Side-chain changes in a nanobody against a DNA-binding protein

The target was a DNA-binding protein, or possibly one domain of it: MGIVTREKLLQALDNIYGKKGMSRPDVEDLSDFVLSFFGYDDYVLDNVLSPAERDVFYNLEEYGILETYREEISILHGKVWRVNQWRYRKDKIDELASASADRKNETNIYDEIFKEM

The starting nanobody was: QVQLQESGGGLVQPGGSLRLSCAASGTKSSIFLMGWYRQAPGKERELVASIIGRVIRYYAESVEGRFTISRDNVKNTLYLQMNSLKPEDTAMYYCRDDPNGSWGQGTQVTVSS

Predicted structure:
């Protein structure tokens, strides 16, 4: 579809980062952090990120939530400006949000409890 | 506003260890991204390590395997454990609350024989 909702993003992130031990409040903070850059858009310019913020985006790319694109934008007098962007991988986000809700939450509850021991 | 205070720097021999501390005061519950930076003479500040939430840690390639970032939310303190120190690690080290952009005063680390 066209828009990544907070609910969908949160469920996808919980699927990934919950397994890594991130608490639900922290996953919610991560979701809100990402949305503070994207809003309802599909991209974020790389140059608005601090180094530490970029590390968050790299981690999200590692797990398939984001991807990078190099965009060429025509400007005055025929010149081209190259812009590095971060974009949602909507297909992966949809997959993670759906699969996590159906299978993973039920299957992993007991595994997650034992792993935290 | 977050106030930051670094400590734990000093003079150490190559191969030695130091543990840096960054005490943060003010609002803490909303800070999920913090990092350590360093600045050697004549160079720009560079990110050394960052911690996301309490779980995910990133390191500059030059320090990976030697440095460990950690966080104590009860004490509002960020740590950098530095092992196997090299002369190239000599720098002023700063902690930063990246969402706020605040810098601490820094703590000097000097690695020399």
């Amino acid at each position: 579809m066209g828009i990544v909702t907070r609910e969908k993003l949160l469920q996808a992130l919980d699927n990934i980062y919950g397994k890594k031990g991130m608490s639900r409040p922290d996953v919610e903070d991560l979701s809100d952090f990402v949305l503070s850059f994207f809003g309802y858009d599909d991209y974020v310019l790389d140059n608005v990120l601090s180094p530490a913020e970029r590390d968050v985006f790299y981690n999200l790319e590692e797990y398939g939530i984001l991807e990078t694109y190099r965009e060429e934008i025509s400007i005055l007098h025929g010149k081209v400006w190259r812009v590095n962007q971060w974009r949602y991988r909507k297909d992966k986000i949809d997959e993670l949000a759906s699969a996590s809700a159906d299978r993973k939450n039920e299957t992993n509850i007991y595994d997650e409890i034992f792993k935290e021991m | 506003q977050v106030q930051l205070q670094e400590s734990g720097g000093g003079l150490v021999q190559p191969g030695g260890s130091l543990r840096l501390s960054c005490a943060a005061s003010g609002t803490k519950s909303s800070i999920f991204l913090m990092g350590w930076y360093r600045q050697a003479p004549g160079k720009e500040r560079e990110l050394v390590a960052s911690i996301i939430g309490r779980v995910i840690r990133y390191y500059a390639e030059s320090v990976e395997g030697r440095f460990t970032i950690s966080r104590d939310n009860v004490k509002n303190t960020l740590y950098l454990q530095m092992n196997s120190l090299k002369p190239e690690d000599t720098a002023m080290y700063y902690c930063r609350d990246d969402p706020n952009g605040s810098w601490g005063q820094g703590t000097q680390v000097t690695v020399s024989s």

The site was mostly helical, with hydrophobic residues among several acidic ones. From the binder's CDR1, F32 lay against target L30 and F33, and L33 against target A52, E53 and V56. In CDR2, binder I52, V55 and I56 between them covered target Y17, M22, V56 and N59. Binder S50 and Y58 hydrogen-bonded to target D55 and N59, respectively, and R54 formed a salt bridge with target D26. The framework's Y37 and L47, with D98 of CDR3, met the target around P51 and A52.

Residues are numbered sequentially along each chain, without an antibody scheme. Every structure and effect described here was computed by modelling the complex, and none was measured.

Mutant 1. G53P and I56Y, both in CDR2, weakened predicted binding relative to the starting design. G53 had only grazed target D26, while I56 had rested on target Y17 and N59. The mutant could not be placed reliably on the target. Proline restricts the backbone and tyrosine needs more room than isoleucine, so either could have been responsible.

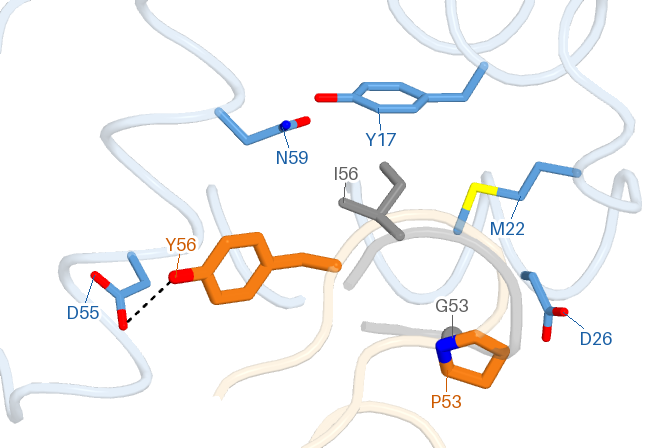
Binder changes I56Y and G53P near target Y17, M22, D26, D55 and N59, with old side chains gray, new ones orange and target residues blue. Only one of the repeated predictions is pictured each time, with dashes for its possible hydrogen bonds; a bond that most other predictions lack is treated as absent in the text.

Mutant 2. With S50Y, G53D and R54N in CDR2 and D98T in CDR3, predicted binding was also weaker, and no convincing complex emerged. The changes removed the serine that bonded to target D55 and the arginine that paired with target D26, while adding an acid near D26. That may have been a poor charge match, but the four effects could not be separated.

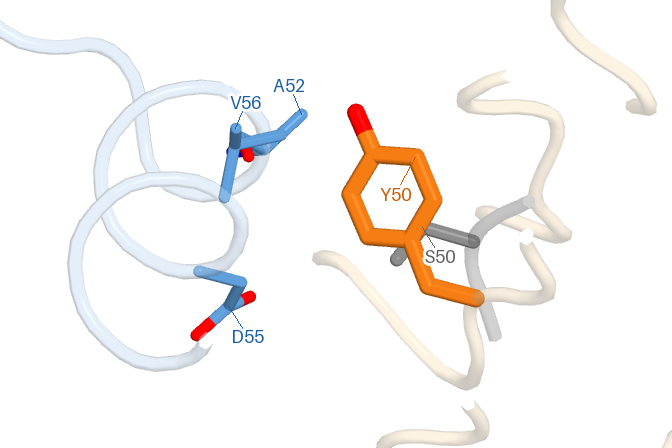
Binder S50Y with target A52, D55 and V56.

Mutant 3. G53S alone gave weaker predicted binding and left the binding mode uncertain. Since glycine had made so little contact with target D26, its value probably lay in the backbone shape it allowed or the space it left free.

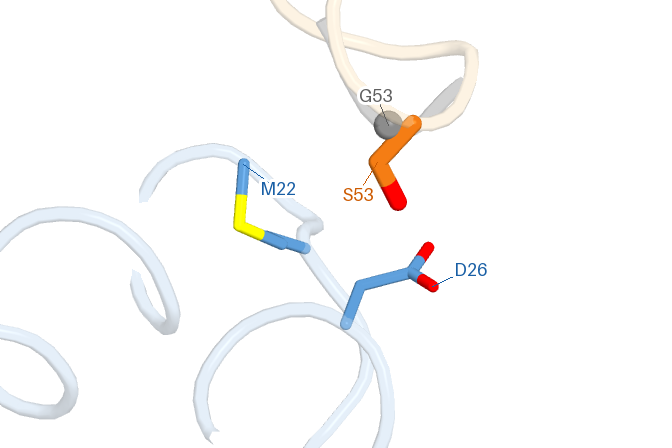
Binder G53S, laid onto the earlier design's pose, with target M22 and D26.

Mutant 4. Combining I52L and Y58N in CDR2 with D98E and P99R in CDR3 strengthened predicted binding. L52 kept the contact with target V56 and reached M22 and L30 as well. N58 still lay against target D55 but lacked the tyrosine's hydrogen bonds to N59, and binder S50 lost its bond to D55. E98 stayed on target A52, close to the like charge of E53, while R99 brushed target D32 and F33. Wider hydrophobic contact may have outweighed the losses, although no change was tested alone. All four were carried forward.

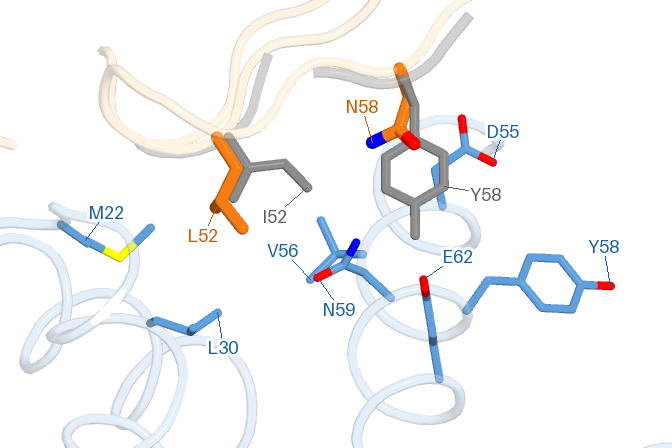
Binder I52L and Y58N among target residues including M22, L30, D55, V56 and N59.

Mutant 5. S50V in CDR2 made predicted binding much weaker than in the best design so far. The serine had by then only skimmed target A52 and D55, yet with valine there was no dependable pose. A branched, nonpolar group may have fitted badly beside the aspartate.

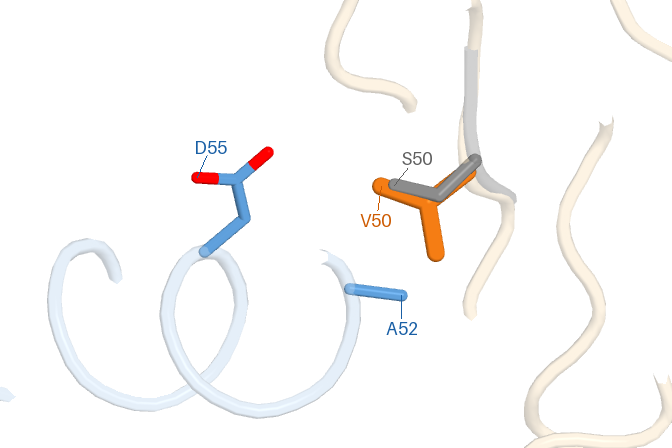
Binder S50V beside target A52 and D55.

Mutant 6. Predicted binding weakened with S29G in CDR1 and I56W in CDR2. Position 29 had no persistent target contact in either form. The tryptophan lay on target V56 and N59 where isoleucine had touched Y17, and binder L52 lost its contact with target V56, suggesting that the large ring disturbed neighbouring packing.

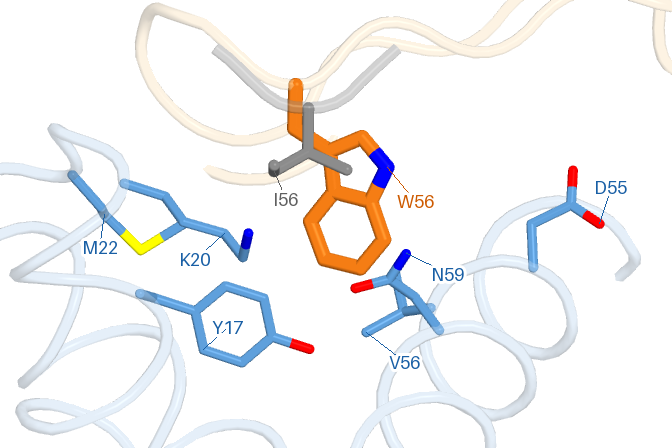
Binder I56W with target Y17, K20, M22, D55, V56 and N59.

Mutant 7. G53W in CDR2, together with R96K in CDR3, left predicted binding far weaker. Both original residues had been marginal contacts, G53 with target D26 and R96 with target S50, and the mutant had no clear placement. Trouble at position 53 would agree with the earlier replacements there, though the lysine may have contributed.

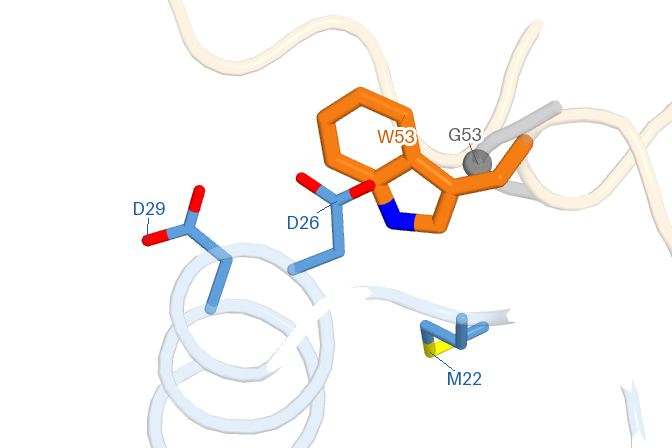
Binder G53W near target M22, D26 and D29.

Mutant 8. L33F in CDR1 produced stronger predicted binding and was kept. The phenylalanine met the same target residues as the leucine (F33, A52, E53 and V56), and its broader ring plausibly filled that patch better. Other contacts shifted too. Binder V55 gained target K20, and I56 gained M22 and N59, while L52 let go of M22. Binder E98 lost both a hydrogen bond to target S50 and its close approach to E53.

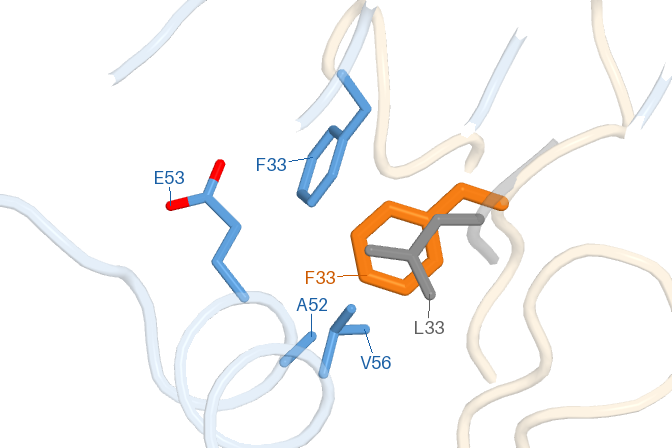
Binder L33F against target F33, A52, E53 and V56.

Mutant 9. Next door in CDR1, F32T weakened predicted binding sharply. The ring had spanned target D26, D29 and L30, whereas threonine reached only D29. The small polar side chain apparently could not cover the same helical surface.

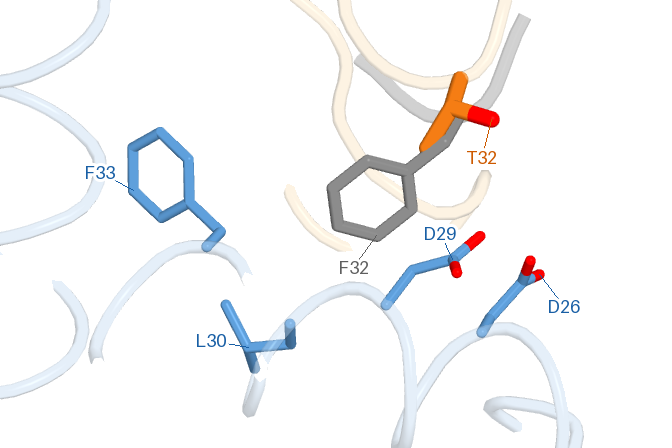
Binder F32T with target D26, D29, L30 and F33.

Mutant 10. Much weaker predicted binding followed V55T in CDR2. Valine had nestled against target K20 and M22, but threonine made only glancing contact with K20, G21 and M22. The two side chains are nearly the same shape, which pointed to a need for a nonpolar surface here.

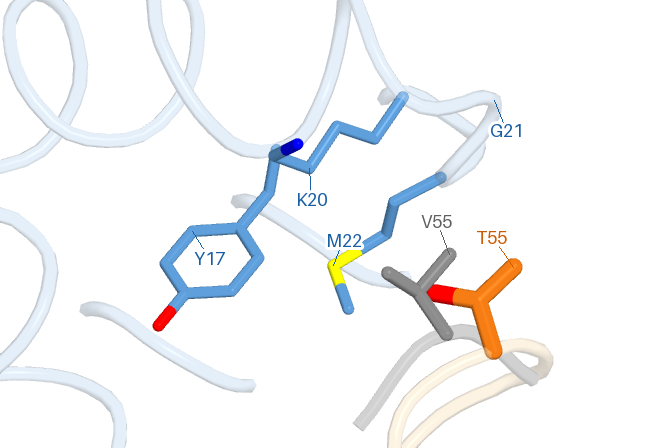
Binder V55T near target Y17, K20, G21 and M22.

Mutant 11. V55L, at the same position, also made predicted binding far weaker. No trustworthy pose remained to show what became of the contacts with target K20 and M22. Leucine is nonpolar but longer and differently branched, so shape seemed to matter as well.

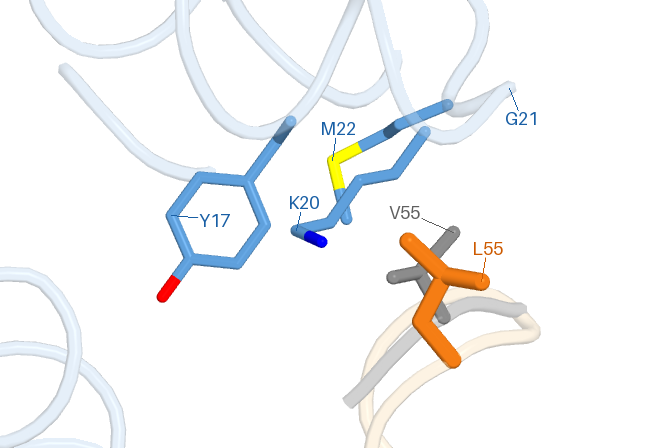
Binder V55L near target Y17, K20, G21 and M22.

Mutant 12. Pairing I56T in CDR2 with R99E in CDR3 greatly weakened predicted binding, and the complex became uncertain. In the best design so far, I56 touched target Y17, M22, V56 and N59, and R99 had come to form a salt bridge with target D29. Reduced hydrophobic packing, charge repulsion or both could have explained the loss.

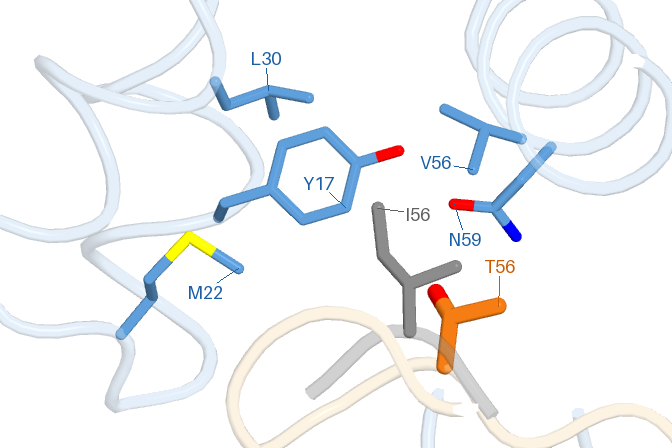
Binder I56T with target Y17, M22, L30, V56 and N59.

Mutant 13. R99V by itself was enough to make predicted binding much weaker. Valine could not replace the salt bridge to target D29, and again the binder found no well-defined position. This suggested that losing the arginine was costly even without reversing its charge.

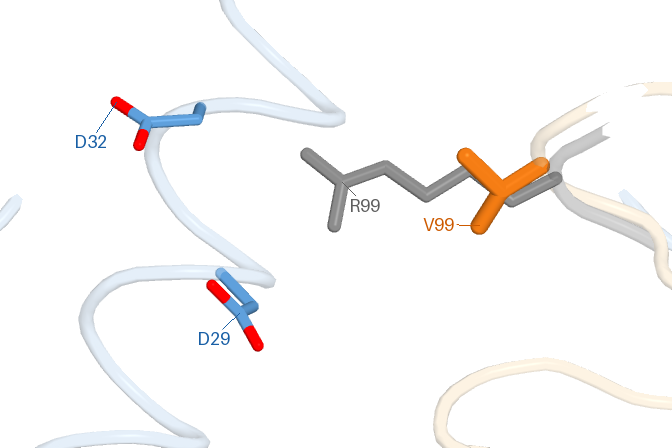
Binder R99V with target D29 and D32.

Mutant 14. I31L in CDR1 strengthened predicted binding and was carried forward. Neither side chain touched the target consistently, so the contacts did not explain the gain.

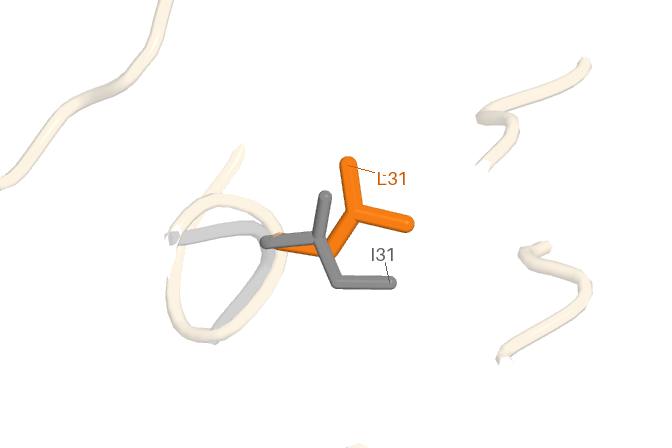
Binder I31L, with no target residue close enough to be drawn.

Mutant 15. With S30R in CDR1, predicted binding grew stronger again. Serine had made no lasting contact, whereas arginine lay against target P25 and formed salt bridges with both D26 and D29. Its length and positive charge appeared well suited to this pair of acids, and it was retained.

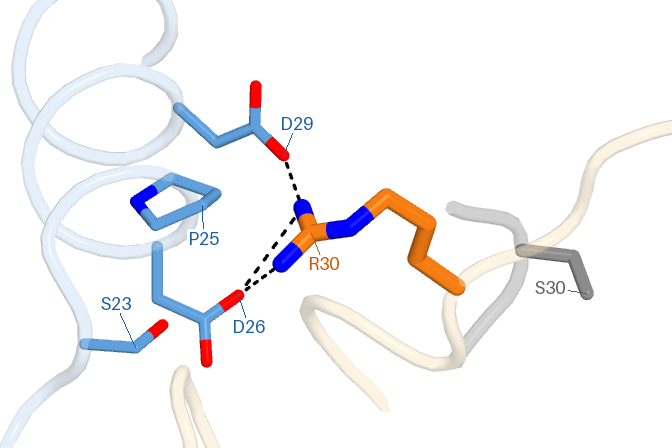
Binder S30R with target S23, P25, D26 and D29.

Mutant 16. R54G and R57I in CDR2 together gave stronger predicted binding, and both were kept. Neither position held a steady target contact before or after, as the original bridge from R54 to target D26 had already gone. Binder I56 regained contact with target V56, which might have reflected a small loop adjustment, but the cause remained unclear.

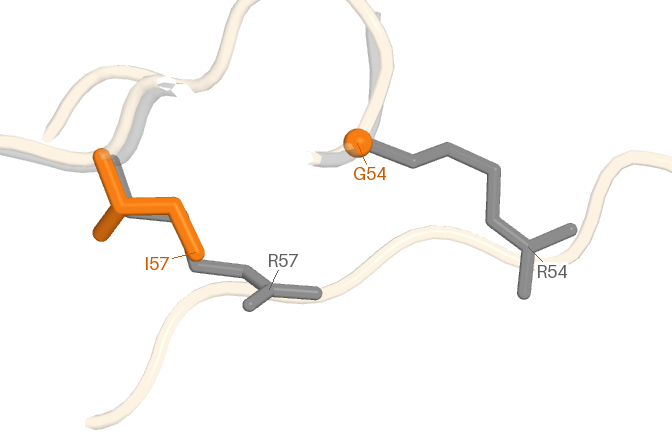
Binder R57I and R54G, with no target residue near enough to be drawn.

Mutant 16 was the best design overall, with a confidently modelled interface and far stronger predicted binding than the start. It carried S30R, I31L, L33F, I52L, R54G, R57I, Y58N, D98E and P99R.

Its sequence was: QVQLQESGGGLVQPGGSLRLSCAASGTKSRLFFMGWYRQAPGKERELVASILGGVIINYAESVEGRFTISRDNVKNTLYLQMNSLKPEDTAMYYCRDERNGSWGQGTQVTVSS

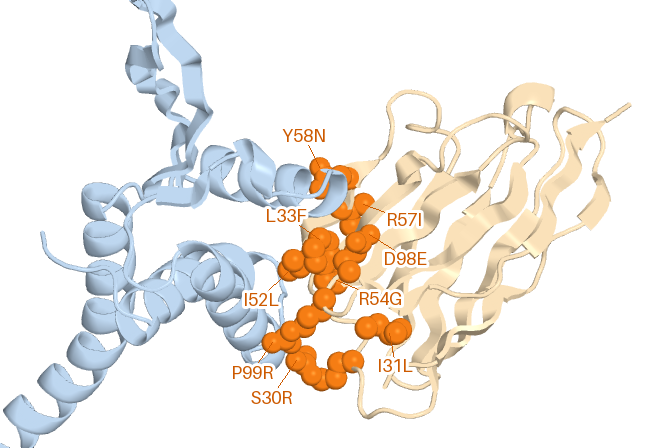
The whole final complex, with the target pale blue, the binder pale orange and side chains that differ from the start as orange spheres.

Against this target, the predictions favored a closely fitted hydrophobic centre. Phenylalanines at binder positions 32 and 33 covered the helical surface, the first around target D26, D29 and L30, the second around A52, E53 and V56, and both touched target F33. Binder L52 joined them on target L30, F33 and V56, while framework L47 covered P51 and A52. Toward target Y17, K20 and M22, the preferred binder residues were the compact, branched, nonpolar V55 and I56, although position 56 was only ever changed alongside another.

The predictions also favored positive charge facing target D26 and D29. Binder R30 bridged both acids, framework R71 paired with D26, and R99 paired with D29. By contrast, the arginines at 54 and 57, which lacked target partners, were dispensable. The changes to avoid in the binder, on this computed evidence, were replacing G53, putting a bulkier or nonpolar residue at 50, shrinking F32, making V55 polar or longer, and giving up R99.